# Reading an antibody interface with protoporphyrinogen oxidase

The target, protoporphyrinogen oxidase: MKTLILFSTRDGQTREIASYLASELKELGIQTDVANVHRIEEPQWENYDRVVIGASIRYGHYHSAFQEFVKKHATRLNSMPSAFYSVNLVARKPEKRTPQTNSYARKFLMNSQWRPDRCAVIAGALALPTLSLV

The starting antibody Fv: VH: QVQLVQSGAEVKKPGASVKVSCKGSGYTFTKENIHWVRQAPGQRLEWIGEIDPRYDETKYNQKFKGRVTLTVDISASTAYMELSSLRSEDTAVYYCARDGEDTIIRSLGIWGQGTLVTVSS VL: DVVMTQSPLSLPVTPGEPASISCRSSQSLLHLDMNTFLNWYLQKPGQSPQLLIYGASNRDSGVPDRFSGSGSGTDFTLKISRVEAEDVGVYYCMQGLELPPTFGQGTKVEIK

Structure prediction before any mutation:
């Protein structure tokens, strides 16, 4: 029983969340591998019974490599339990920050063939000890 | 205070190359993209490309792809733009810029002083 | 490429009077999170561009409140409620949503 955690990030926050999830799963006795989606051509899917993918938004878009990965692997991703988390960037000054929104994730998933079992939207720059996935 | 300081003016002949530097200070260099924008005399601003210093990842305006190379030297907190096969229409002021306080959009809130590149025979 | 069209291209003004500059994009700049990817810059004579307004309506730090931006979708306006002599220069709108980011032609504001 092994979980694959993939991340797509430019600022490191999505990677930090992936590492946090891996640590929590390990304490529950679940093996995990964590990998950068931009550096994997073909996961060894047979080694895993579930997958989590995290991606961040910058300048209004998810990275094109992340979008192509999901497009290429949608059938496989749909054949196993899967989850998606989206990391939204926030303004540097707190008073300029907008409320979190799921609009990016919703539009991406509507336009893709991937149907994850769970989806969460996470504000960027949150401290990891106080982070919650909803 | 955040500052971008560029290298000095250059005079080049057609067919040569030019490399403009942009040194950042007052912030963590690897956390912010550097954009490059030029302005020919009497003309509008034109975006050349951007580089993510953390991952050495670039995006280029297709108009310049094949002639422009963006690089960084993280240890020197310096970005570089190299433009090759220069033509007289490449005569312009070249700017580097960084996003301002809003990281959601390309705000380009912080600009270098500009570097005049003159291409003449 | 997204084409940004400014009007007027030349705007002679009298100090103390209001001024208004229009910018139109060839496609909508309104995004799913309600952000609008439209910025305004002033390039004073002999200087680098400086950011005035980002996200269609947000003033950058240190920008006087006589500057305001409005609009959404494809039609945007920069207003100066009372023009001062220091406001002369070329004003540019820019879209930063689609690659390549593109600028308008510029509006040269000068004292009559």
């Amino acid at each position: 029983m092994k979980t694959l955690i993939l991340f797509s990030t430019r600022d490191g926050q999505t990677r930090e969340i992936a590492s946090y999830l891996a640590s929590e799963l390990k304490e529950l006795g679940i093996q995990t591998d964590v990998a950068n989606v931009h550096r994997i051509e073909e996961p060894q899917w047979e080694n895993y019974d579930r997958v989590v993918i995290g991606a961040s938004i910058r300048y209004g878009h998810y990275h094109s490599a992340f979008q192509e990965f999901v497009k290429k692997h949608a059938t496989r991703l749909n054949s196993m339990p899967s989850a998606f988390y989206s990391v939204n960037l926030v303004a540097r000054k707190p008073e300029k920050r907008t409320p979190q929104t799921n609009s990016y994730a919703r539009k991406f998933l509507m336009n893709s063939q991937w149907r994850p079992d769970r989806c969460a939207v996470i504000a960027g720059a949150l401290a990891l000890p106080t982070l919650s996935l909803v | 205070q955040v500052q971008l300081v560029q290298s000095g003016a250059e005079v080049k002949k057609p067919g040569a190359s030019v490399k403009v530097s942009c040194k950042g200070s007052g912030y963590t260099f690897t956390k912010e993209n550097i954009h490059w924008v030029r302005q020919a005399p009497g003309q509008r601003l034109e975006w050349i490309g951007e580089i993510d210093p953390r991952y050495d990842e670039t995006k280029y305006n297709q108009k310049f792809k094949g002639r422009v190379t963006l690089t960084v030297d993280i240890s020197a907190s310096t970005a570089y733009m190299e433009l090759s096969s220069l033509r007289s229409e490449d005569t312009a002021v070249y700017y580097c810029a960084r996003d301002g306080e809003d990281t959601i959009i390309r705000s380009l809130g912080i600009w270098g002083q500009g570097t005049l590149v003159t291409v003449s025979s | 490429d997204v084409v940004m069209t400014q009007s007027p291209l030349s705007l002679p003004v009298t100090p103390g009077e209001p001024a208004s500059i229009s910018c139109r994009s060839s496609q909508s700049l309104l995004h799913l999170d309600m952000n609008t990817f439209l910025n305004w810059y002033l390039q004073k004579p002999g200087q680098s561009p400086q950011l005035l307004i980002y996200g269609a309506s947000n003033r950058d730090s240190g920008v006087p409140d006589r500057f305001s931006g409005s609009g959404s979708g494809t039609d945007f306006t920069l207003k100066i409620s009372r023009v001062e002599a220091e406001d002369v220069g070329v004003y540019y709108c820019m879209q930063g949503l689609e690659l390549p980011p593109t600028f308008g032609q510029g509006t040269k504001v000068e004292i009559k």

Binder residues are marked HC (heavy chain) or LC (light chain) and numbered sequentially along each chain. The structures are computed, and every change in binding reflects a model's assessment of the interface rather than a measurement.

The site centers on a target loop bearing Tyr59, which both antibody chains touch. The heavy chain also forms salt bridges with target Arg10 and Arg92, while the light chain rests against the target's helical residues Ser103, Tyr104 and Lys107. Each mutant is compared with the parent sequence, meaning the best design so far.

## CDR-H3 around target Tyr59

HC Arg106 lies against target Tyr59. Is HC Arg106Val predicted to leave binding intact?

Result: No, it impairs predicted binding. The mutant has no reliable pose, but valine may be too short to cover the ring as arginine does.

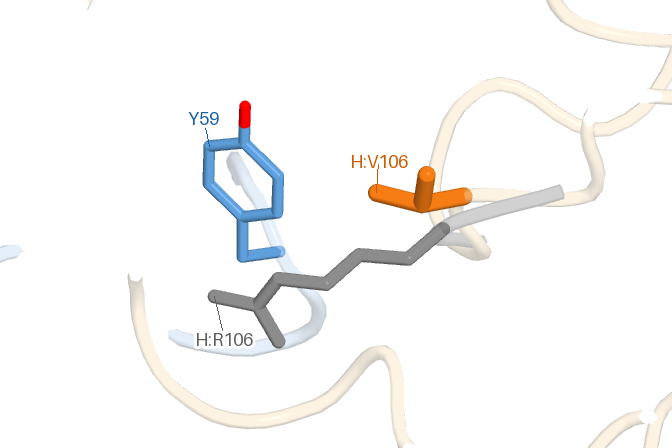
HC Arg106Val beside target Tyr59, with the old side chain gray, the new one orange and the target blue. Each close-up shows one of several predicted models, with close polar atoms joined by dashes; the discussion ignores those that don't recur across predictions.

HC Asp99 touches target Tyr59 and hydrogen-bonds to it. Is the HC Asp99Ile mutant expected to bind better than, worse than or the same as the parent sequence?

Result: Worse. Its contacts are uncertain, though isoleucine's hydrocarbon side chain cannot supply a hydrogen bond, which may account for the loss.

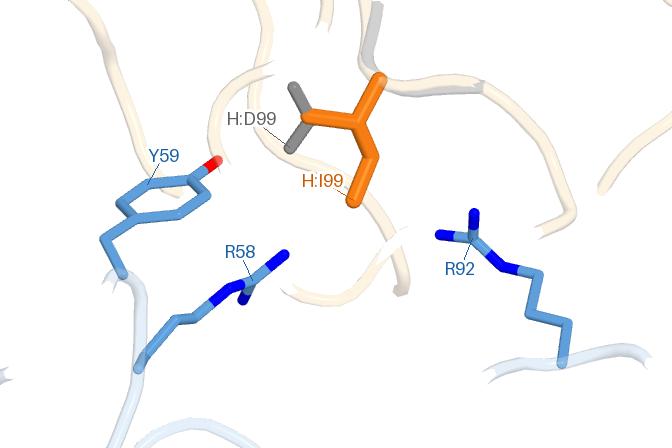
HC Asp99Ile laid onto the parent's pose, with target Arg58, Tyr59 and Arg92.

HC Asp99Glu keeps the charge of this partner of target Tyr59 and adds one methylene group. Does the swap do anything to modelled binding?

Result: Yes, it weakens it. The model cannot place this mutant with confidence. Charge alone seems insufficient, so the acid's reach probably matters too.

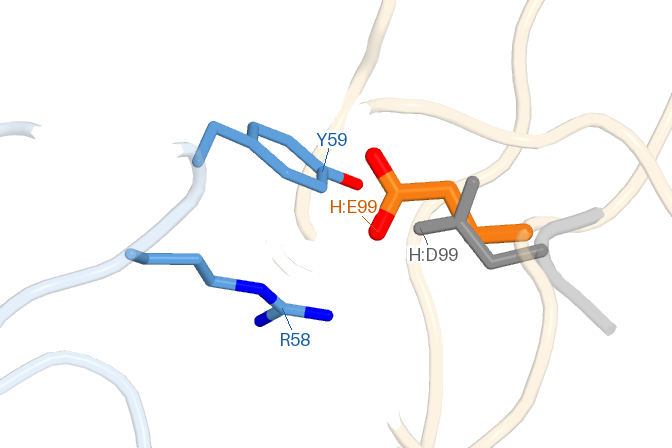
HC Asp99Glu laid onto the parent's pose, with target Arg58 and Tyr59.

## The heavy chain and the target's charged loops

HC Arg54, in CDR-H2, rests on target Asp11 and hydrogen-bonds to its backbone. Would the HC Arg54Glu mutant be preferred over the parent sequence?

Result: Yes, it is predicted to bind better, and it becomes the parent sequence. HC Glu54 forms a salt bridge with target Arg39, suggesting that an acid suits this arginine-rich surface. Elsewhere, HC Thr103 and HC Ile104 gain backbone hydrogen bonds with target Tyr59 and Gly60, respectively, and LC Asp33 bonds to target Ser103. Light-chain contacts from Phe37 to target Gly60 and from Leu97 to target His61 are lost.

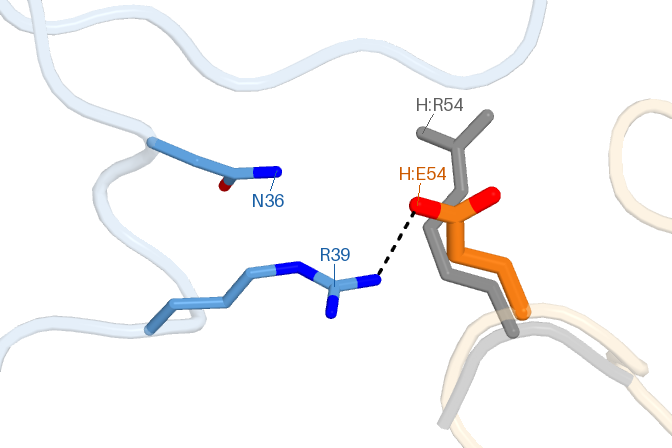
HC Arg54Glu, with the old binder laid onto the new pose near target Asn36 and Arg39.

HC Thr103, in CDR-H3, leans on target Arg58 as well as bonding to the Tyr59 backbone. Does modelled binding survive HC Thr103Asp intact?

Result: No, it suffers. No dependable pose emerges. Despite the neighboring arginine, threonine's branched shape may be more useful here than a negative charge.

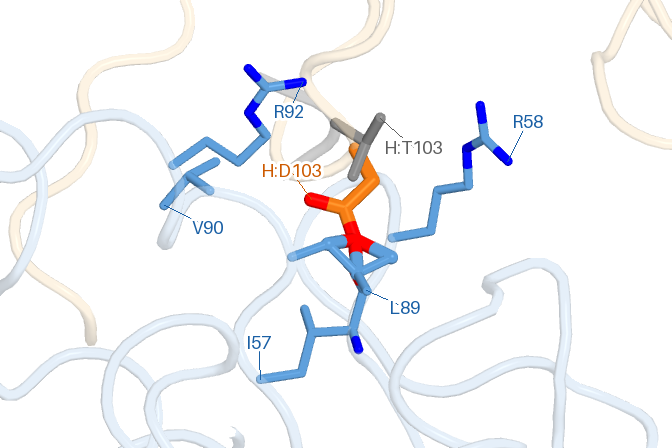
HC Thr103Asp among target Ile57, Arg58, Leu89, Val90 and Arg92.

HC Glu32, in CDR-H1, forms salt bridges with target Arg58 and Arg92. Is predicted binding better, worse or the same with HC Glu32Gln?

Result: About the same, so the parent sequence stays. Glutamine only grazes target Arg58. The light chain gains a hydrogen bond to target Tyr104 while losing contacts with Thr101, Ser103 and Lys107. The salt bridges apparently bring little net benefit.

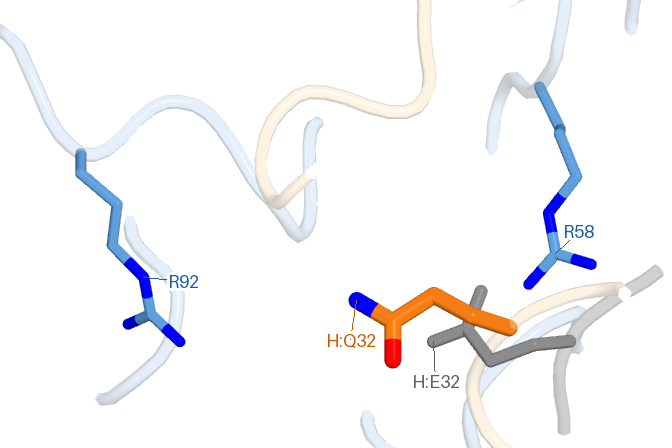
HC Glu32Gln beside target Arg58 and Arg92.

HC Glu32Tyr replaces the same bridging acid with an aromatic ring. Does this affect computed binding at all?

Result: Not really; it is neutral and is not kept. Tyrosine just brushes target Arg58. LC Asp33 again bonds to target Tyr104 and leaves Thr101, while LC Leu32 loses its packing against the helix. HC position 32 appears to tolerate quite different side chains.

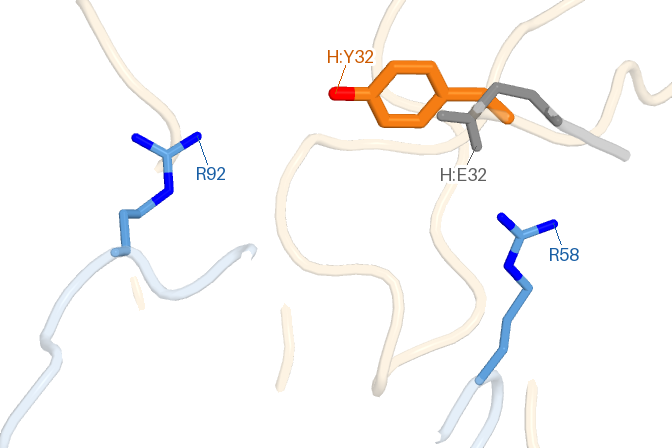
HC Glu32Tyr beside target Arg58 and Arg92.

## CDR-L1 and the target helix

LC Leu32 nestles against target Ser103, Tyr104 and Lys107. Would the LC Leu32Ile mutant be favored for engaging the target?

Result: No, the parent sequence is predicted to bind better. Isoleucine retains only the contact with target Lys107, and LC Asp33 loses target Thr101. Moving the branch closer to the backbone probably spoils the fit along the helix.

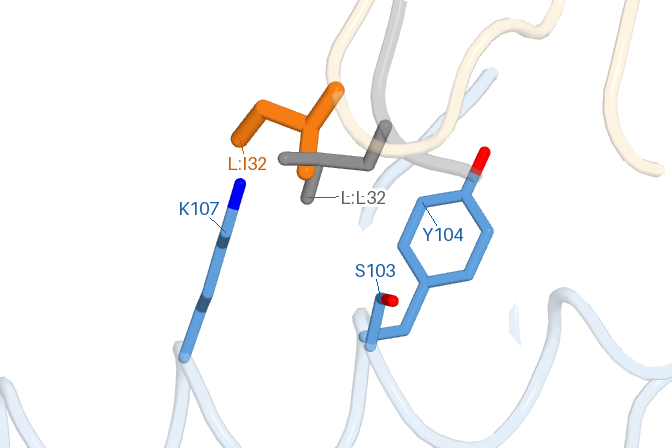
LC Leu32Ile with target Ser103, Tyr104 and Lys107.

## CDR-H2 and CDR-H3 across the site

HC Asp52 sits against target Arg10 in a salt bridge. Is HC Asp52Thr expected to leave binding intact?

Result: No, predicted binding is impaired. The new arrangement is uncertain, but neutral threonine cannot pair charges with arginine, a likely reason for the decline.

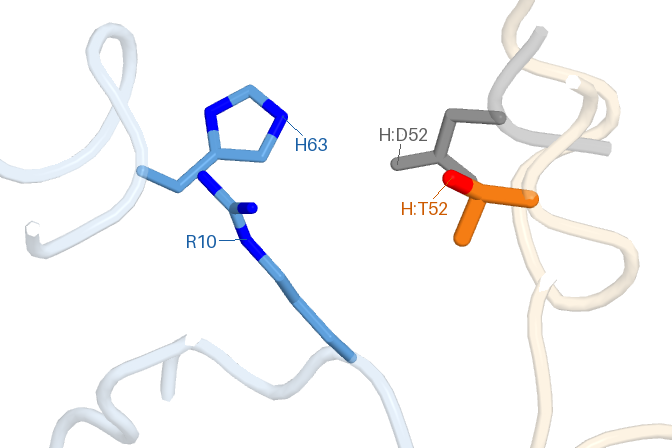
HC Asp52Thr near target Arg10 and His63.

HC Asp99Thr puts a small hydroxyl-bearing residue in place of the acid bonded to target Tyr59. Is this mutant better than, worse than or the same as the parent sequence in predicted binding?

Result: Far worse. There is no trustworthy pose to explain the size of the drop. Together with isoleucine and glutamate, threonine suggests that this position needs both aspartate's carboxylate and its short length.

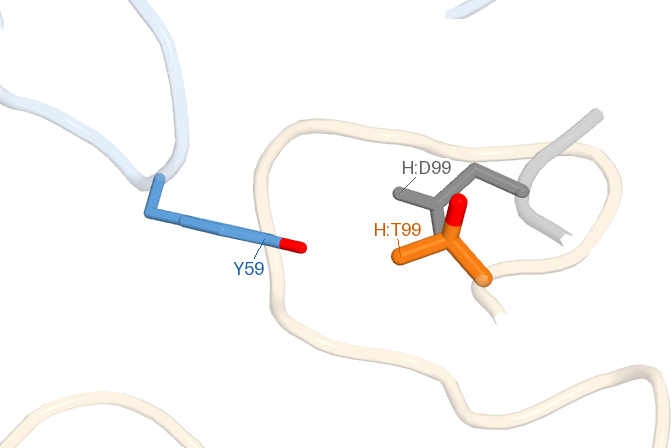
HC Asp99Thr beside target Tyr59.

HC Thr103Ser removes a methyl group from the residue that touches target Arg58 and bonds to the Tyr59 backbone. Does it make any difference to modelled binding?

Result: Yes, it weakens it. Serine keeps the backbone bond but loses the packing against target Arg58, and LC Asp33 loses target Thr101. Like aspartate, serine lacks threonine's methyl branch, which plausibly helps seat the loop.

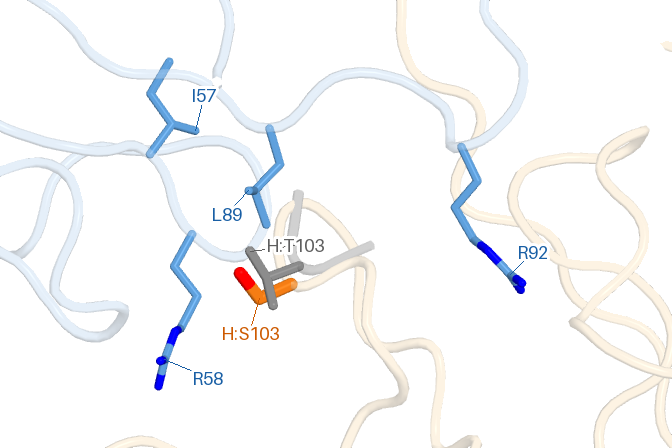
HC Thr103Ser among target Ile57, Arg58, Leu89 and Arg92.

HC Ile104 contacts target Val90 and makes backbone hydrogen bonds with target Tyr59 and Gly60. Would the HC Ile104Glu mutant be preferred over the parent sequence?

Result: Yes, it is predicted to bind far better, and it becomes the parent sequence. In a shifted pose, HC Glu104 keeps the bond to target Tyr59, lies along Asn88 and Leu89, and hydrogen-bonds to the Leu89 backbone. Glutamate may suit this spot because its stem can pack while its tip can accept a hydrogen bond.

The wider rearrangement may contribute too. HC Glu57 settles against target His63, and HC Asp102 bonds to target Gln13, though it also nears the like-charged Asp11. HC Thr103 loses its backbone bond to target Tyr59, and LC Asp33 leaves target Thr101.

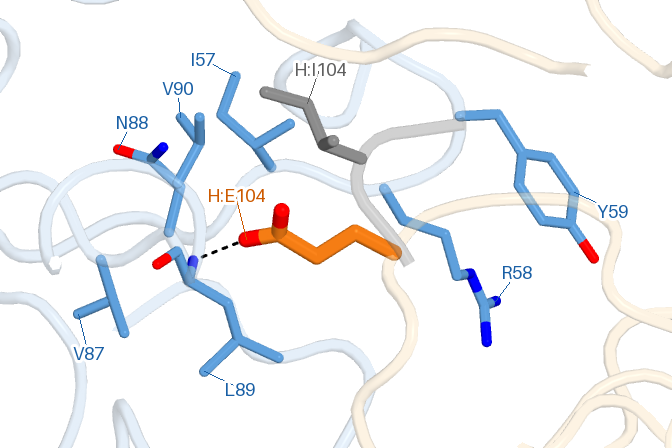
HC Ile104Glu with target Ile57, Arg58, Tyr59, Val87, Asn88, Leu89 and Val90.

HC Glu57 now both touches and hydrogen-bonds to target His63. Does HC Glu57Leu preserve predicted binding?

Result: No, it impairs it. Leucine scarcely reaches target His63, and the missing polar contact is a likely cause. Nearby, HC Tyr55 trades contacts with target Thr9 and Arg39 for a hydrogen bond to His38, and HC Glu54 loses its backbone bond to target Arg39.

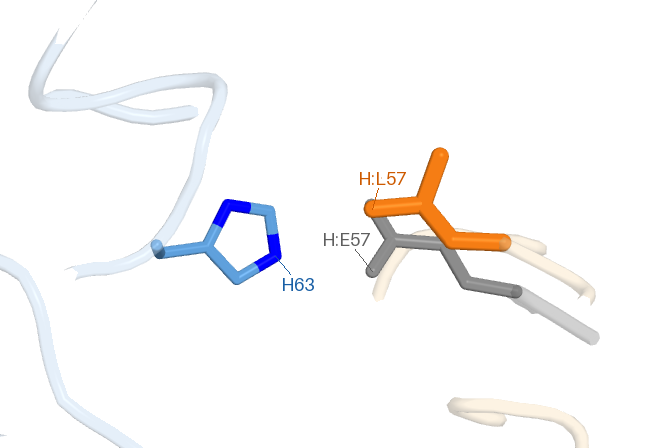
HC Glu57Leu beside target His63.

HC Glu104 lies along target Asn88 and Leu89 and bonds to the backbones of Tyr59 and Leu89. Is computed binding better, worse or the same with HC Glu104Tyr?

Result: Far worse. Tyrosine still bonds to target Tyr59 and touches Leu89, but loses the Asn88 contact and the Leu89 hydrogen bond. The heavy chain also loses contacts with target Gln13, Arg58 and His63, while LC Phe37 regains target Gly60. The bulky ring probably cannot reproduce glutamate's polar fit.

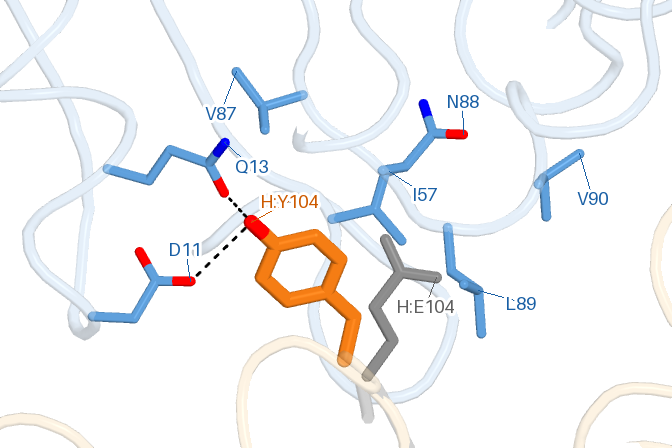
HC Glu104Tyr with target Asp11, Gln13, Ile57, Val87, Asn88, Leu89 and Val90.

HC Glu104Asp shortens the acid lying against target Asn88 and Leu89. Does this swap change predicted binding at all?

Result: Yes, it weakens it greatly. Aspartate keeps glutamate's contacts, so those do not explain the drop. Farther away, HC Glu54 loses its backbone bond to target Arg39, and HC Asp102 parts from target Gln13 and Asp11. Perhaps the shorter acid holds its local contacts at the expense of the fit elsewhere.

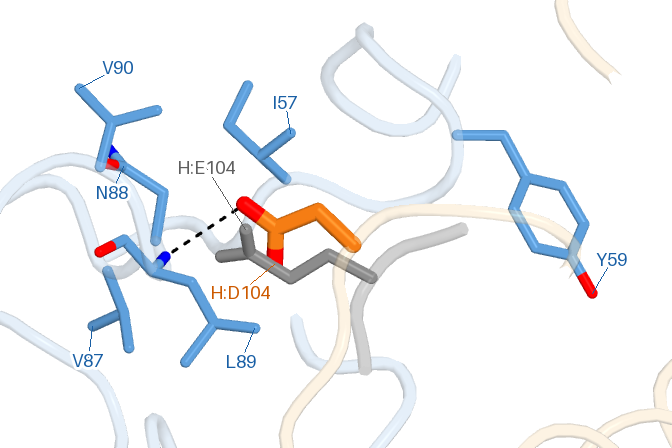
HC Glu104Asp with target Ile57, Tyr59, Val87, Asn88, Leu89 and Val90.

## The whole interface

The best design carries HC Arg54Glu and HC Ile104Glu: VH: QVQLVQSGAEVKKPGASVKVSCKGSGYTFTKENIHWVRQAPGQRLEWIGEIDPEYDETKYNQKFKGRVTLTVDISASTAYMELSSLRSEDTAVYYCARDGEDTEIRSLGIWGQGTLVTVSS VL: DVVMTQSPLSLPVTPGEPASISCRSSQSLLHLDMNTFLNWYLQKPGQSPQLLIYGASNRDSGVPDRFSGSGSGTDFTLKISRVEAEDVGVYYCMQGLELPPTFGQGTKVEIK

It is predicted to bind far better than the start, with moderate confidence in the modelled interface.

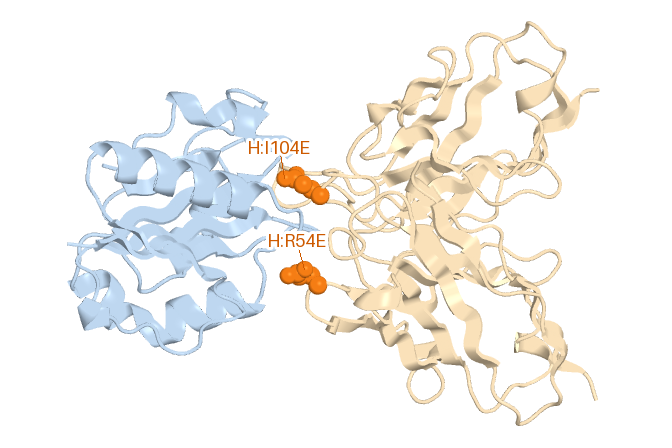
The final complex, with the target pale blue, the binder pale orange and the side chains that differ from the start as orange spheres.

The predictions favor acids of particular lengths. HC position 99 prefers aspartate against target Tyr59, whereas HC position 104 prefers glutamate along target Asn88 and Leu89. In CDR-H2, they favor HC Asp52, Glu54 and Glu57 facing target Arg10, Arg39 and His63, respectively. Shape also seems to count: HC Arg106 covers target Tyr59, LC Leu32 fits the helix, and HC Thr103 outranks both alternatives tried before the pose shift.

HC position 32 is more forgiving, accepting glutamine or tyrosine in that earlier pose. The swaps to avoid, by these predictions, are those that neutralize the CDR-H2 acids, trim or rebranch the packing residues, put a bulky ring at HC position 104, or treat aspartate and glutamate as interchangeable at HC positions 99 and 104.